The target was a DUF6194 domain-containing protein from Actinomycetota.

Target sequence: MHADEVKRYICDTFAGVSPVQSAGDTFFVYDPHDDLPAERMFPFAALLTSDSHDSASDLARRGSFRLDIGLMEATYRSRFGDATSEVDHTARDVLMPHPVHASRSWACVVDPAGLDGIAPLLAEAHELAARKHANRRAATS

Starting antibody Fv: VH: EVQLVESGGGLVQPGGSLRLSCAASGFTYDPKDSSWVRQAPGKGLEWVSVIWSSGSTYYADSVKGRFTISRHNSKNTLYLQMNSLRAEDTAVYYCARDETKGTVWGQGTTVTVSS VL: DIVMTQSPSFLSASVGDRVTITCRASQGIAYYLAWYQQKPGKAPKLLIYAAAILGSGVPSRFSGSGSGTEFTLTISSLQPEDFATYYCQQYYDDPHTTFGQGTKLEIK

In silico complex, binder last:
């Protein structure tokens, strides 16, 4: 898939998503009223085309992109267990522990061929972000 | 444009109390997350307390049990009640309020705790 | 609490220089790092959030990079108005945020 197709899928499928651009990188934030200050933007997913955050996937030189997803700890453990084996973070279309944020239950995939196995993870990440937002704001309106 | 003005700072002895106020001017449509952040002389920034839009309150461990954050929505005013003050509470106290275009900060009020 | 350690604590530079400031977190904070600029007698001003996203109205000479535990603020060509103290802040452990000790950037 192209990066633009993944971005469009996330923004069209999940309610209240705001994409925030930083050069070639896109961060996906739950901001349903477009009223969060910068300090309250907690990306639940990111679509990277640059190596500014880490160089594990060699994205810029290869013309690749990586989708990063923040998972619940239980989901991360179910998918990857407690394994500490080395991972080739340049592998395409492989869901893998995040090269830097695995300790915080992040996963990633470089150049996914499709979203079938990824969509449930994005839905969970989105739902968690929405729940945290609602708890902070109290649903009094 | 929202502006924040802190007041209530001053000189107080250890064990004393002060109440800081942070008045917001301009249009405010609904409660927003509001915070106190302090800066001791020559030191860095330290988060002190927050009250969320929901009304939930949270405190840094260094002030928990001694400080109480509150707000009066119709007056657009945030408060910090500081009890059992210690020398290490000496700082400039900033209020901060989340707004749609970013967090707004006041210019600070100085609290000095000294014998 | 997550401890944020900045390096260097003091930096002397000339107008036009490229300046780099580093921030290390004691625990992983994913992308949840902000950078602030503070001038004497003034409140902090947000520069960067989510490790790399520029705050509104922030000049493009400022950039952020890194994630996890290692983060960098870069000023590509230092201007006279950039002489200030810079703070990183983790907001991963919200509401219990913490700041670095600061980096004072002085004119050489």
């Amino acid at each position: 898939m192209h990066a633009d197709e993944v971005k469009r899928y996330i923004c069209d499928t999940f309610a209240g998503v705001s994409p925030v651009q930083s050069a070639g990188d896109t961060f996906f934030v739950y901001d349903p009223h477009d009223d969060l200050p910068a300090e309250r933007m907690f990306p639940f997913a990111a679509l990277l085309t640059s190596d500014s955050h880490d160089s594990a996937s060699d994205l810029a030189r290869r013309g690749s992109f990586r989708l990063d997803i923040g998972l619940m700890e239980a989901t991360y453990r179910s998918r990857f267990g407690d394994a500490t084996s080395e991972v080739d973070h340049t592998a395409r279309d492989v869901l893998m522990p995040h090269p830097v944020h695995a300790s915080r239950s992040w996963a990633c995939v470089v150049d996914p061929a499709g979203l079938d196995g990824i969509a449930p993870l994005l839905a969970e990440a989105h739902e968690l972000a929405a729940r945290k937002h609602a708890n902070r704001r109290a649903a009094t309106s | 444009e929202v502006q924040l003005v802190e007041s209530g700072g001053g000189l107080v002895q250890p064990g004393g109390s002060l109440r800081l106020s942070c008045a917001a001017s301009g249009f405010t449509y609904d409660p927003k997350d509001s915070s106190w952040v302090r800066q001791a002389p020559g030191k860095g920034l330290e988060w002190v307390s927050v009250i969320w839009s929901s009304g939930s309150t949270y405190y840094a461990d260094s002030v928990k049990g001694r400080f109480t954050i509150s707000r009066h929505n119709s007056k657009n005013t945030l408060y910090l009640q500081m009890n059992s003050l210690r020398a290490e509470d000496t700082a400039v106290y900033y209020c901060a309020r989340d707004e749609t275009k970013g967090t707004v900060w006041g210019q600070g009020t100085t609290v000095t705790v000294s014998s | 609490d997550i401890v944020m350690t900045q390096s260097p604590s003091f930096l002397s530079a000339s107008v036009g220089d490229r300046v780099t400031i580093t921030c290390r977190a004691s625990q992983g904070i994913a992308y949840y790092l902000a950078w602030y600029q503070q001038k004497p007698g003034k409140a902090p001003k947000l520069l960067i959030y989510a490790a790399a996203i520029l705050g509104s109205g922030v000049p493009s000479r400022f950039s952020g990079s890194g994630s996890g535990t290692e983060f960098t603020l870069t000023i590509s060509s230092l201007q006279p108005e950039d002489f200030a103290t810079y703070y990183c802040q983790q907001y991963y452990d919200d509401p219990h945020t913490t700041f670095g000790q600061g980096t004072k950037l002085e004119i050489k």

Nothing was tested in the lab, so every structure and every effect on binding here is a model's prediction.

The first step put tyrosine in place of H:Trp52, a CDR-H2 residue that lay against the target's Arg136. (H: and L: mark the antibody's heavy and light chains, target residues have no prefix, and each chain is numbered sequentially.) The change was predicted to hurt binding badly compared with the parent, the best design so far. Tyrosine kept the contact and added a hydrogen bond to Arg136, so the contacts did not explain the loss. Tryptophan's broader ring may simply have been a better surface for arginine to rest on.

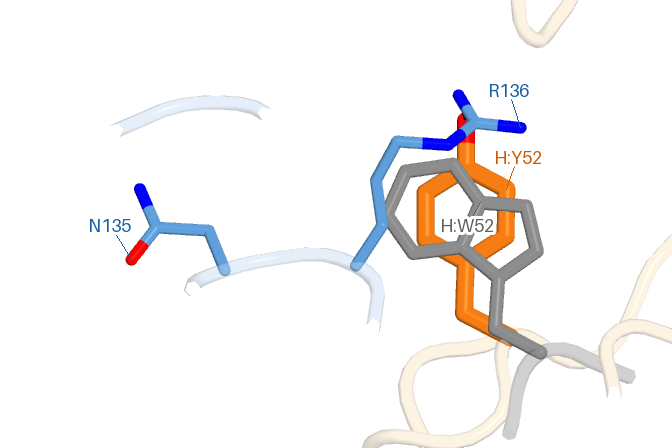
Tyrosine in place of H:Trp52 near Asn135 and Arg136, with the old side chain gray, the new one orange and the target's residues blue. Each close-up shows one of several predicted models, with close polar atoms joined by dashes; the discussion ignores those that don't recur across predictions.

Next came threonine in place of L:Ile53, which sat in CDR-L2 against Val20 and Phe27. The modelled hold on the target became much looser. Threonine made a hydrogen bond to Ser22 but left both hydrophobic partners, and that bond probably could not repay the lost nonpolar contact.

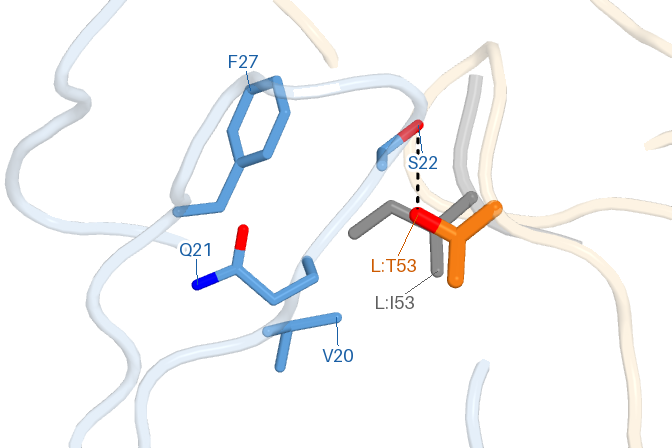
Threonine in place of L:Ile53, with Val20, Gln21, Ser22 and Phe27.

The third step tried methionine in place of H:Ser54, whose backbone was hydrogen-bonded to the backbone of Arg136. Under this variant, the computed interaction was strongly disfavoured. The model could not place the binder reliably, so any explanation is tentative, but a long side chain may have fitted poorly where the two backbones met.

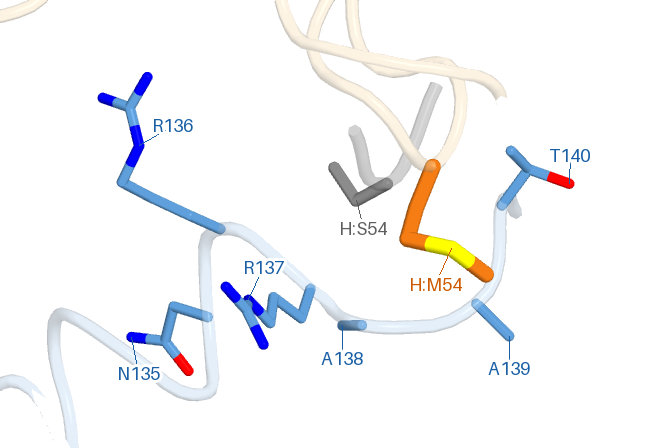
Methionine in place of H:Ser54, with the target stretch from Asn135 to Thr140.

Leucine then went in place of L:Tyr49, a framework residue touching Ala38 and Met41. Relative to the parent, this made a far poorer predicted binder. Leucine reached the same two residues, but H:Asp98 lost its packing against Arg40 and ended up near the like charge of Glu39. A flat aromatic ring may have been needed to seat this part of the interface.

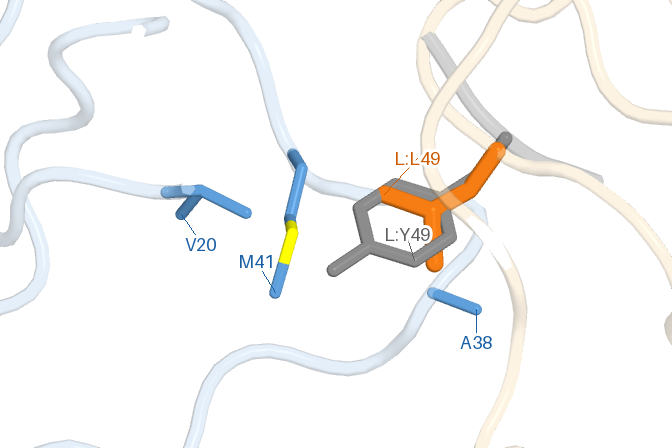
Leucine in place of L:Tyr49, with Val20, Ala38 and Met41.

The fifth step placed lysine at H:Ser53, which rested against Arg137. The edit was expected to damage binding severely. Lysine still touched Arg137, but it brought a long, positively charged side chain to a stretch with two consecutive arginines. Repulsion, crowding or both were plausible causes.

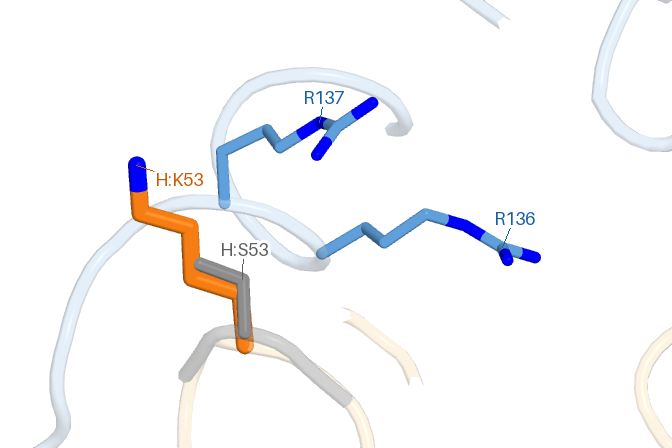
Lysine in place of H:Ser53, with Arg136 and Arg137.

Lysine was also tried in place of H:Trp52, the ring lying against Arg136. The predicted grip was much weaker, and no trustworthy binding arrangement emerged. Lysine removed the aromatic surface and offered a positive charge to an arginine. Together with the tyrosine result, this suggested a preference for tryptophan's large ring.

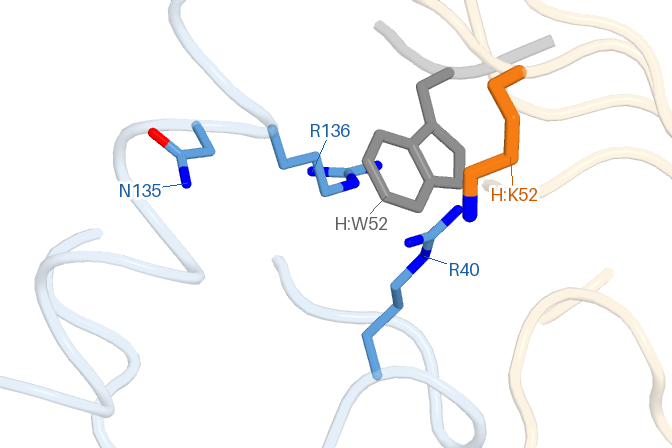
Lysine in place of H:Trp52, with Arg40, Asn135 and Arg136.

The seventh step put serine in place of L:Tyr91, a CDR-L3 residue that hydrogen-bonded to the backbone of Met41 and leaned on Phe42. Interaction with the target was favoured in the model, and this design became the parent. Serine gave up the hydrogen bond but stayed in contact with Phe42, while L:Ala30 gained a contact with Trp106 and L:Tyr31 one with Ala46. Removing the bulky ring may have let neighbouring CDR-L1 settle more comfortably on the target.

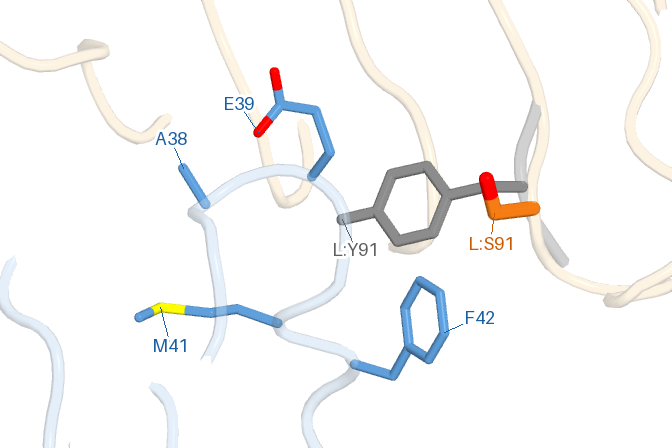
Serine in place of L:Tyr91, with Ala38, Glu39, Met41 and Phe42.

Next was lysine in place of L:Tyr32, which lay on Phe42 and Pro43 in CDR-L1 and hydrogen-bonded to the Pro43 backbone. The result was a much worse predicted binder than the parent. Lysine kept only the Phe42 contact and put its charge close to Lys132. The loss of the ring and the repulsion between two lysines probably both contributed.

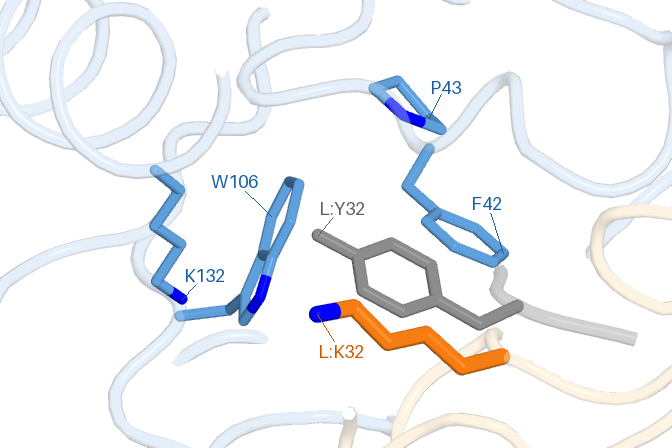
Lysine in place of L:Tyr32, with Phe42, Pro43, Trp106 and Lys132.

The ninth step tried phenylalanine in place of L:Tyr49, which in this parent touched Val20 as well as Ala38 and Met41. The change was about neutral for predicted binding, and the parent was kept. Phenylalanine preserved all three contacts. Set beside the leucine result, this implied that the ring mattered and its hydroxyl did not.

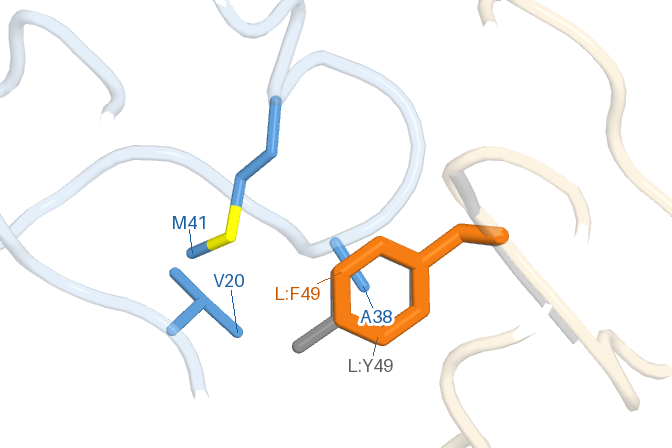
Phenylalanine in place of L:Tyr49, with Val20, Ala38 and Met41.

Valine then went in place of L:Ala52, a CDR-L2 residue whose backbone made a hydrogen bond to Ser22. The computed hold became tighter, and the edit was carried forward alongside L:Ser91. That hydrogen bond disappeared, but valine packed against Phe27 and His53, probably covering ring surfaces that alanine was too short to reach. CDR-L1 contacts shifted too: L:Tyr31 traded Ala46 and His53 for Pro43, L:Ala30 left Trp106, and L:Tyr32 gained a hydrogen bond to Lys132.

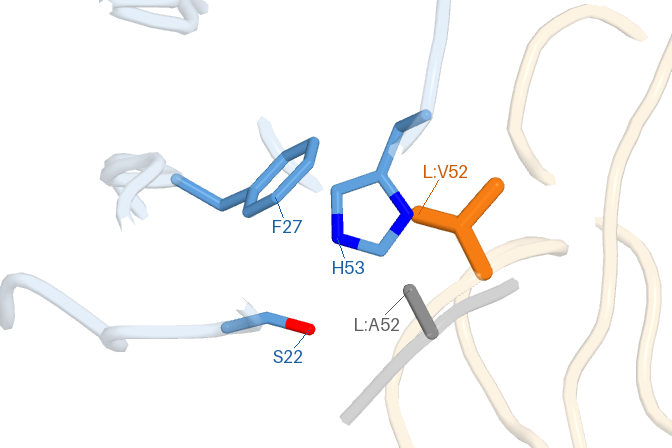
Valine in place of L:Ala52, with Ser22, Phe27 and His53.

The eleventh step put asparagine in place of H:Glu99, a CDR-H3 residue that only grazed Asp35, Leu36 and Pro37. The modelled interaction was essentially unaffected, so the parent stayed. Asparagine was just as peripheral, which probably explained why removing a negative charge near Asp35 made so little difference.

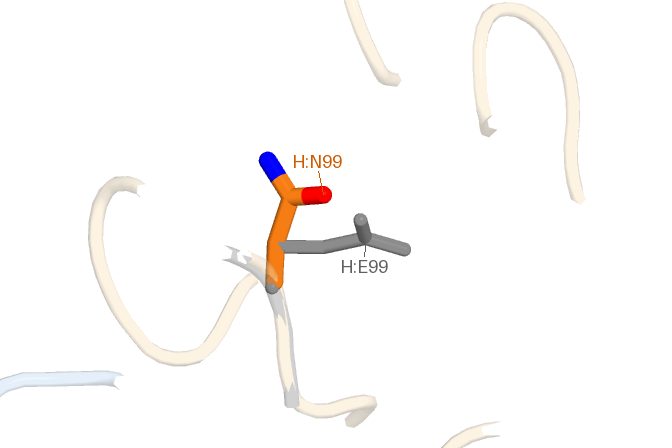
Asparagine in place of H:Glu99, with no target residue near enough to be drawn.

Phenylalanine in place of L:Tyr49 was tried again on the parent carrying L:Val52, where the tyrosine touched Ala38 and Met41. It gave a roughly equivalent predicted binder and was not adopted. Both contacts survived, again suggesting that the hydroxyl was dispensable.

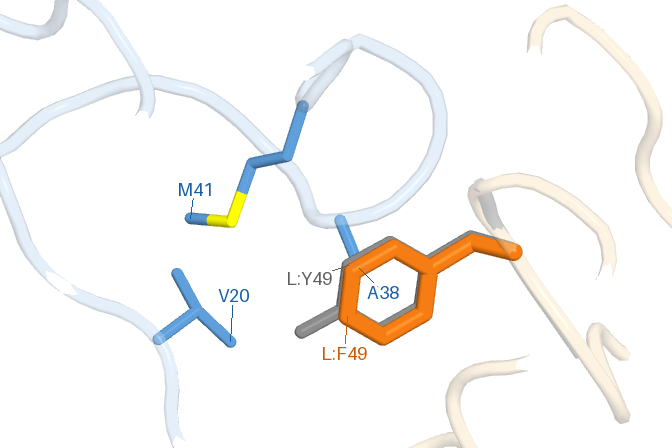
Phenylalanine in place of L:Tyr49 in the L:Val52 parent, with Val20, Ala38 and Met41.

The thirteenth step tried phenylalanine in place of H:Ser54, which now touched Arg137 in addition to making its backbone hydrogen bond with Arg136. The edit was predicted to hurt binding. The ring reached Arg137, Ala138 and Ala139, but both this position and H:Ser53 lost their backbone bonds to Arg136, and H:Trp52 lost contact with Asn135. As with methionine, bulk here seemed to disturb the close approach of CDR-H2.

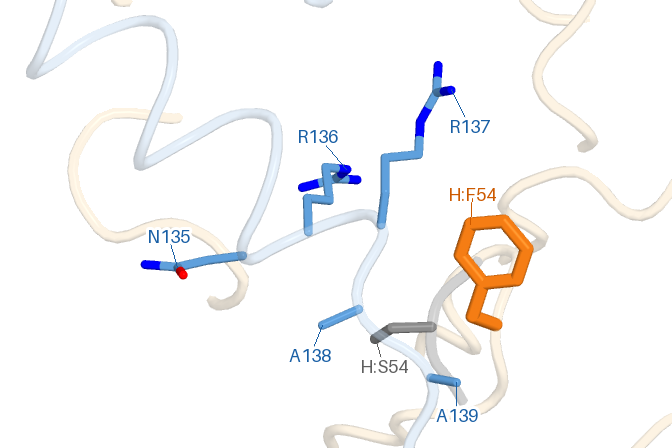
Phenylalanine in place of H:Ser54, with the target stretch from Asn135 to Ala139.

Then came threonine in place of H:Ser53, which in this parent touched Arg137 and shared a backbone hydrogen bond with Arg136. The expected hold was neither clearly tighter nor looser, and serine was retained. Threonine kept the Arg137 contact and lost the hydrogen bond at little apparent cost. The position seemed to tolerate a small, neutral side chain far better than lysine.

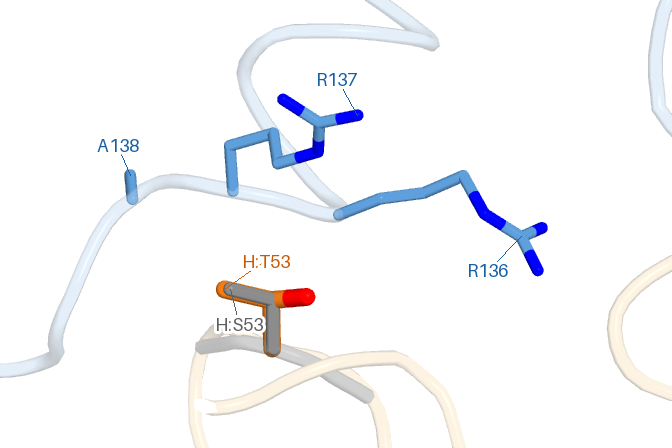
Threonine in place of H:Ser53, with Arg136, Arg137 and Ala138.

The fifteenth step put histidine in place of L:Tyr92, which lay against Arg104 in CDR-L3. The model disfavoured the interaction under this variant. Histidine still touched Arg104, but its smaller ring was probably a poorer partner for arginine. L:Tyr32 also lost its hydrogen bond to Lys132, although small gains elsewhere left the cause uncertain.

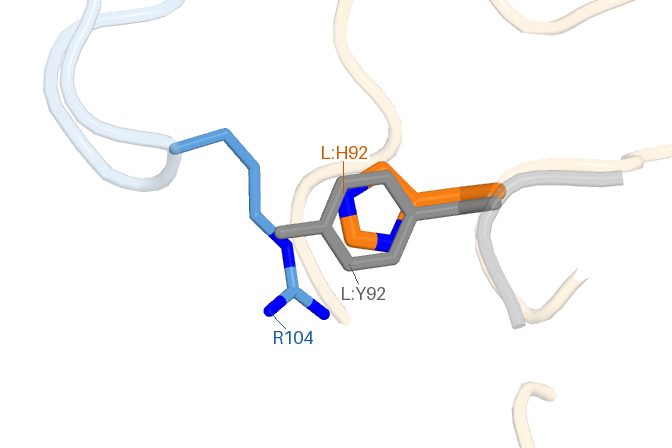
Histidine in place of L:Tyr92, with Arg104.

Serine was then tried in place of L:Gly28, whose backbone hydrogen-bonded to Arg104 from CDR-L1. Relative to the parent, it made a far poorer predicted binder. Serine kept that bond, packed against Arg104 and added a hydrogen bond to Ser103, so the contacts offered no explanation. The loop may have needed a backbone shape that glycine adopts more easily than other residues.

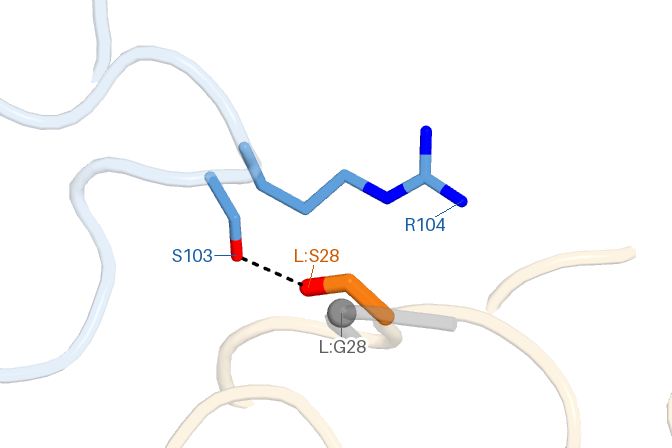
Serine in place of L:Gly28, with Ser103 and Arg104.

The best design overall carried two light-chain edits, serine in place of L:Tyr91 and valine in place of L:Ala52. It was predicted to bind far better than the starting antibody, and its interface was modelled with confidence.

Final sequence: VH: EVQLVESGGGLVQPGGSLRLSCAASGFTYDPKDSSWVRQAPGKGLEWVSVIWSSGSTYYADSVKGRFTISRHNSKNTLYLQMNSLRAEDTAVYYCARDETKGTVWGQGTTVTVSS VL: DIVMTQSPSFLSASVGDRVTITCRASQGIAYYLAWYQQKPGKAPKLLIYAAVILGSGVPSRFSGSGSGTEFTLTISSLQPEDFATYYCQQSYDDPHTTFGQGTKLEIK

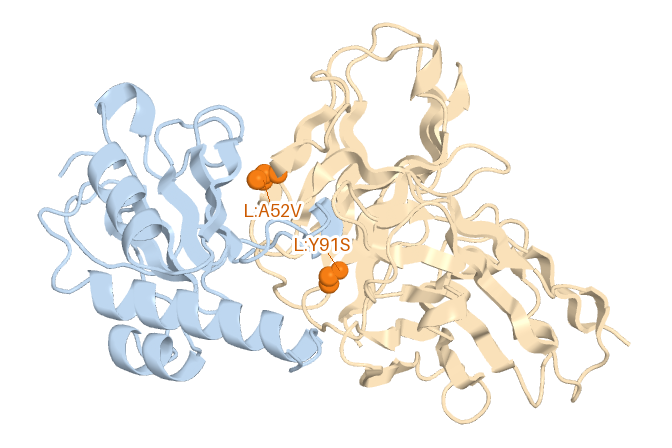
The whole final complex, with the target pale blue, the binder pale orange and the side chains that differ from the start as orange spheres.

For this target, the predictions favoured branched hydrophobic residues in CDR-L2, with L:Val52 against Phe27 and His53 and L:Ile53 against Val20 and Phe27. They favoured aromatic rings at the surrounding contacts: tyrosine or phenylalanine at L:49 over Ala38 and Met41, tyrosine at L:32 by Phe42 and Lys132, and tyrosine at L:92 and tryptophan at H:52 against Arg104 and Arg136. Small residues were preferred elsewhere, namely serine at L:91 and H:54, serine or threonine at H:53, and glycine at L:28. L:Tyr31 and the salt bridges from H:Asp33 and L:Asp94 to target arginines and from H:Lys32 to Asp35 also carried the modelled interface, though no step edited them.

The predictions argued against lysine facing the target's arginines or Lys132, against bulk at H:54, and against trading hydrophobic packing for a polar contact at L:53. An extra hydrogen bond was no guarantee of better predicted binding, and both retained edits gave one up at the edited position.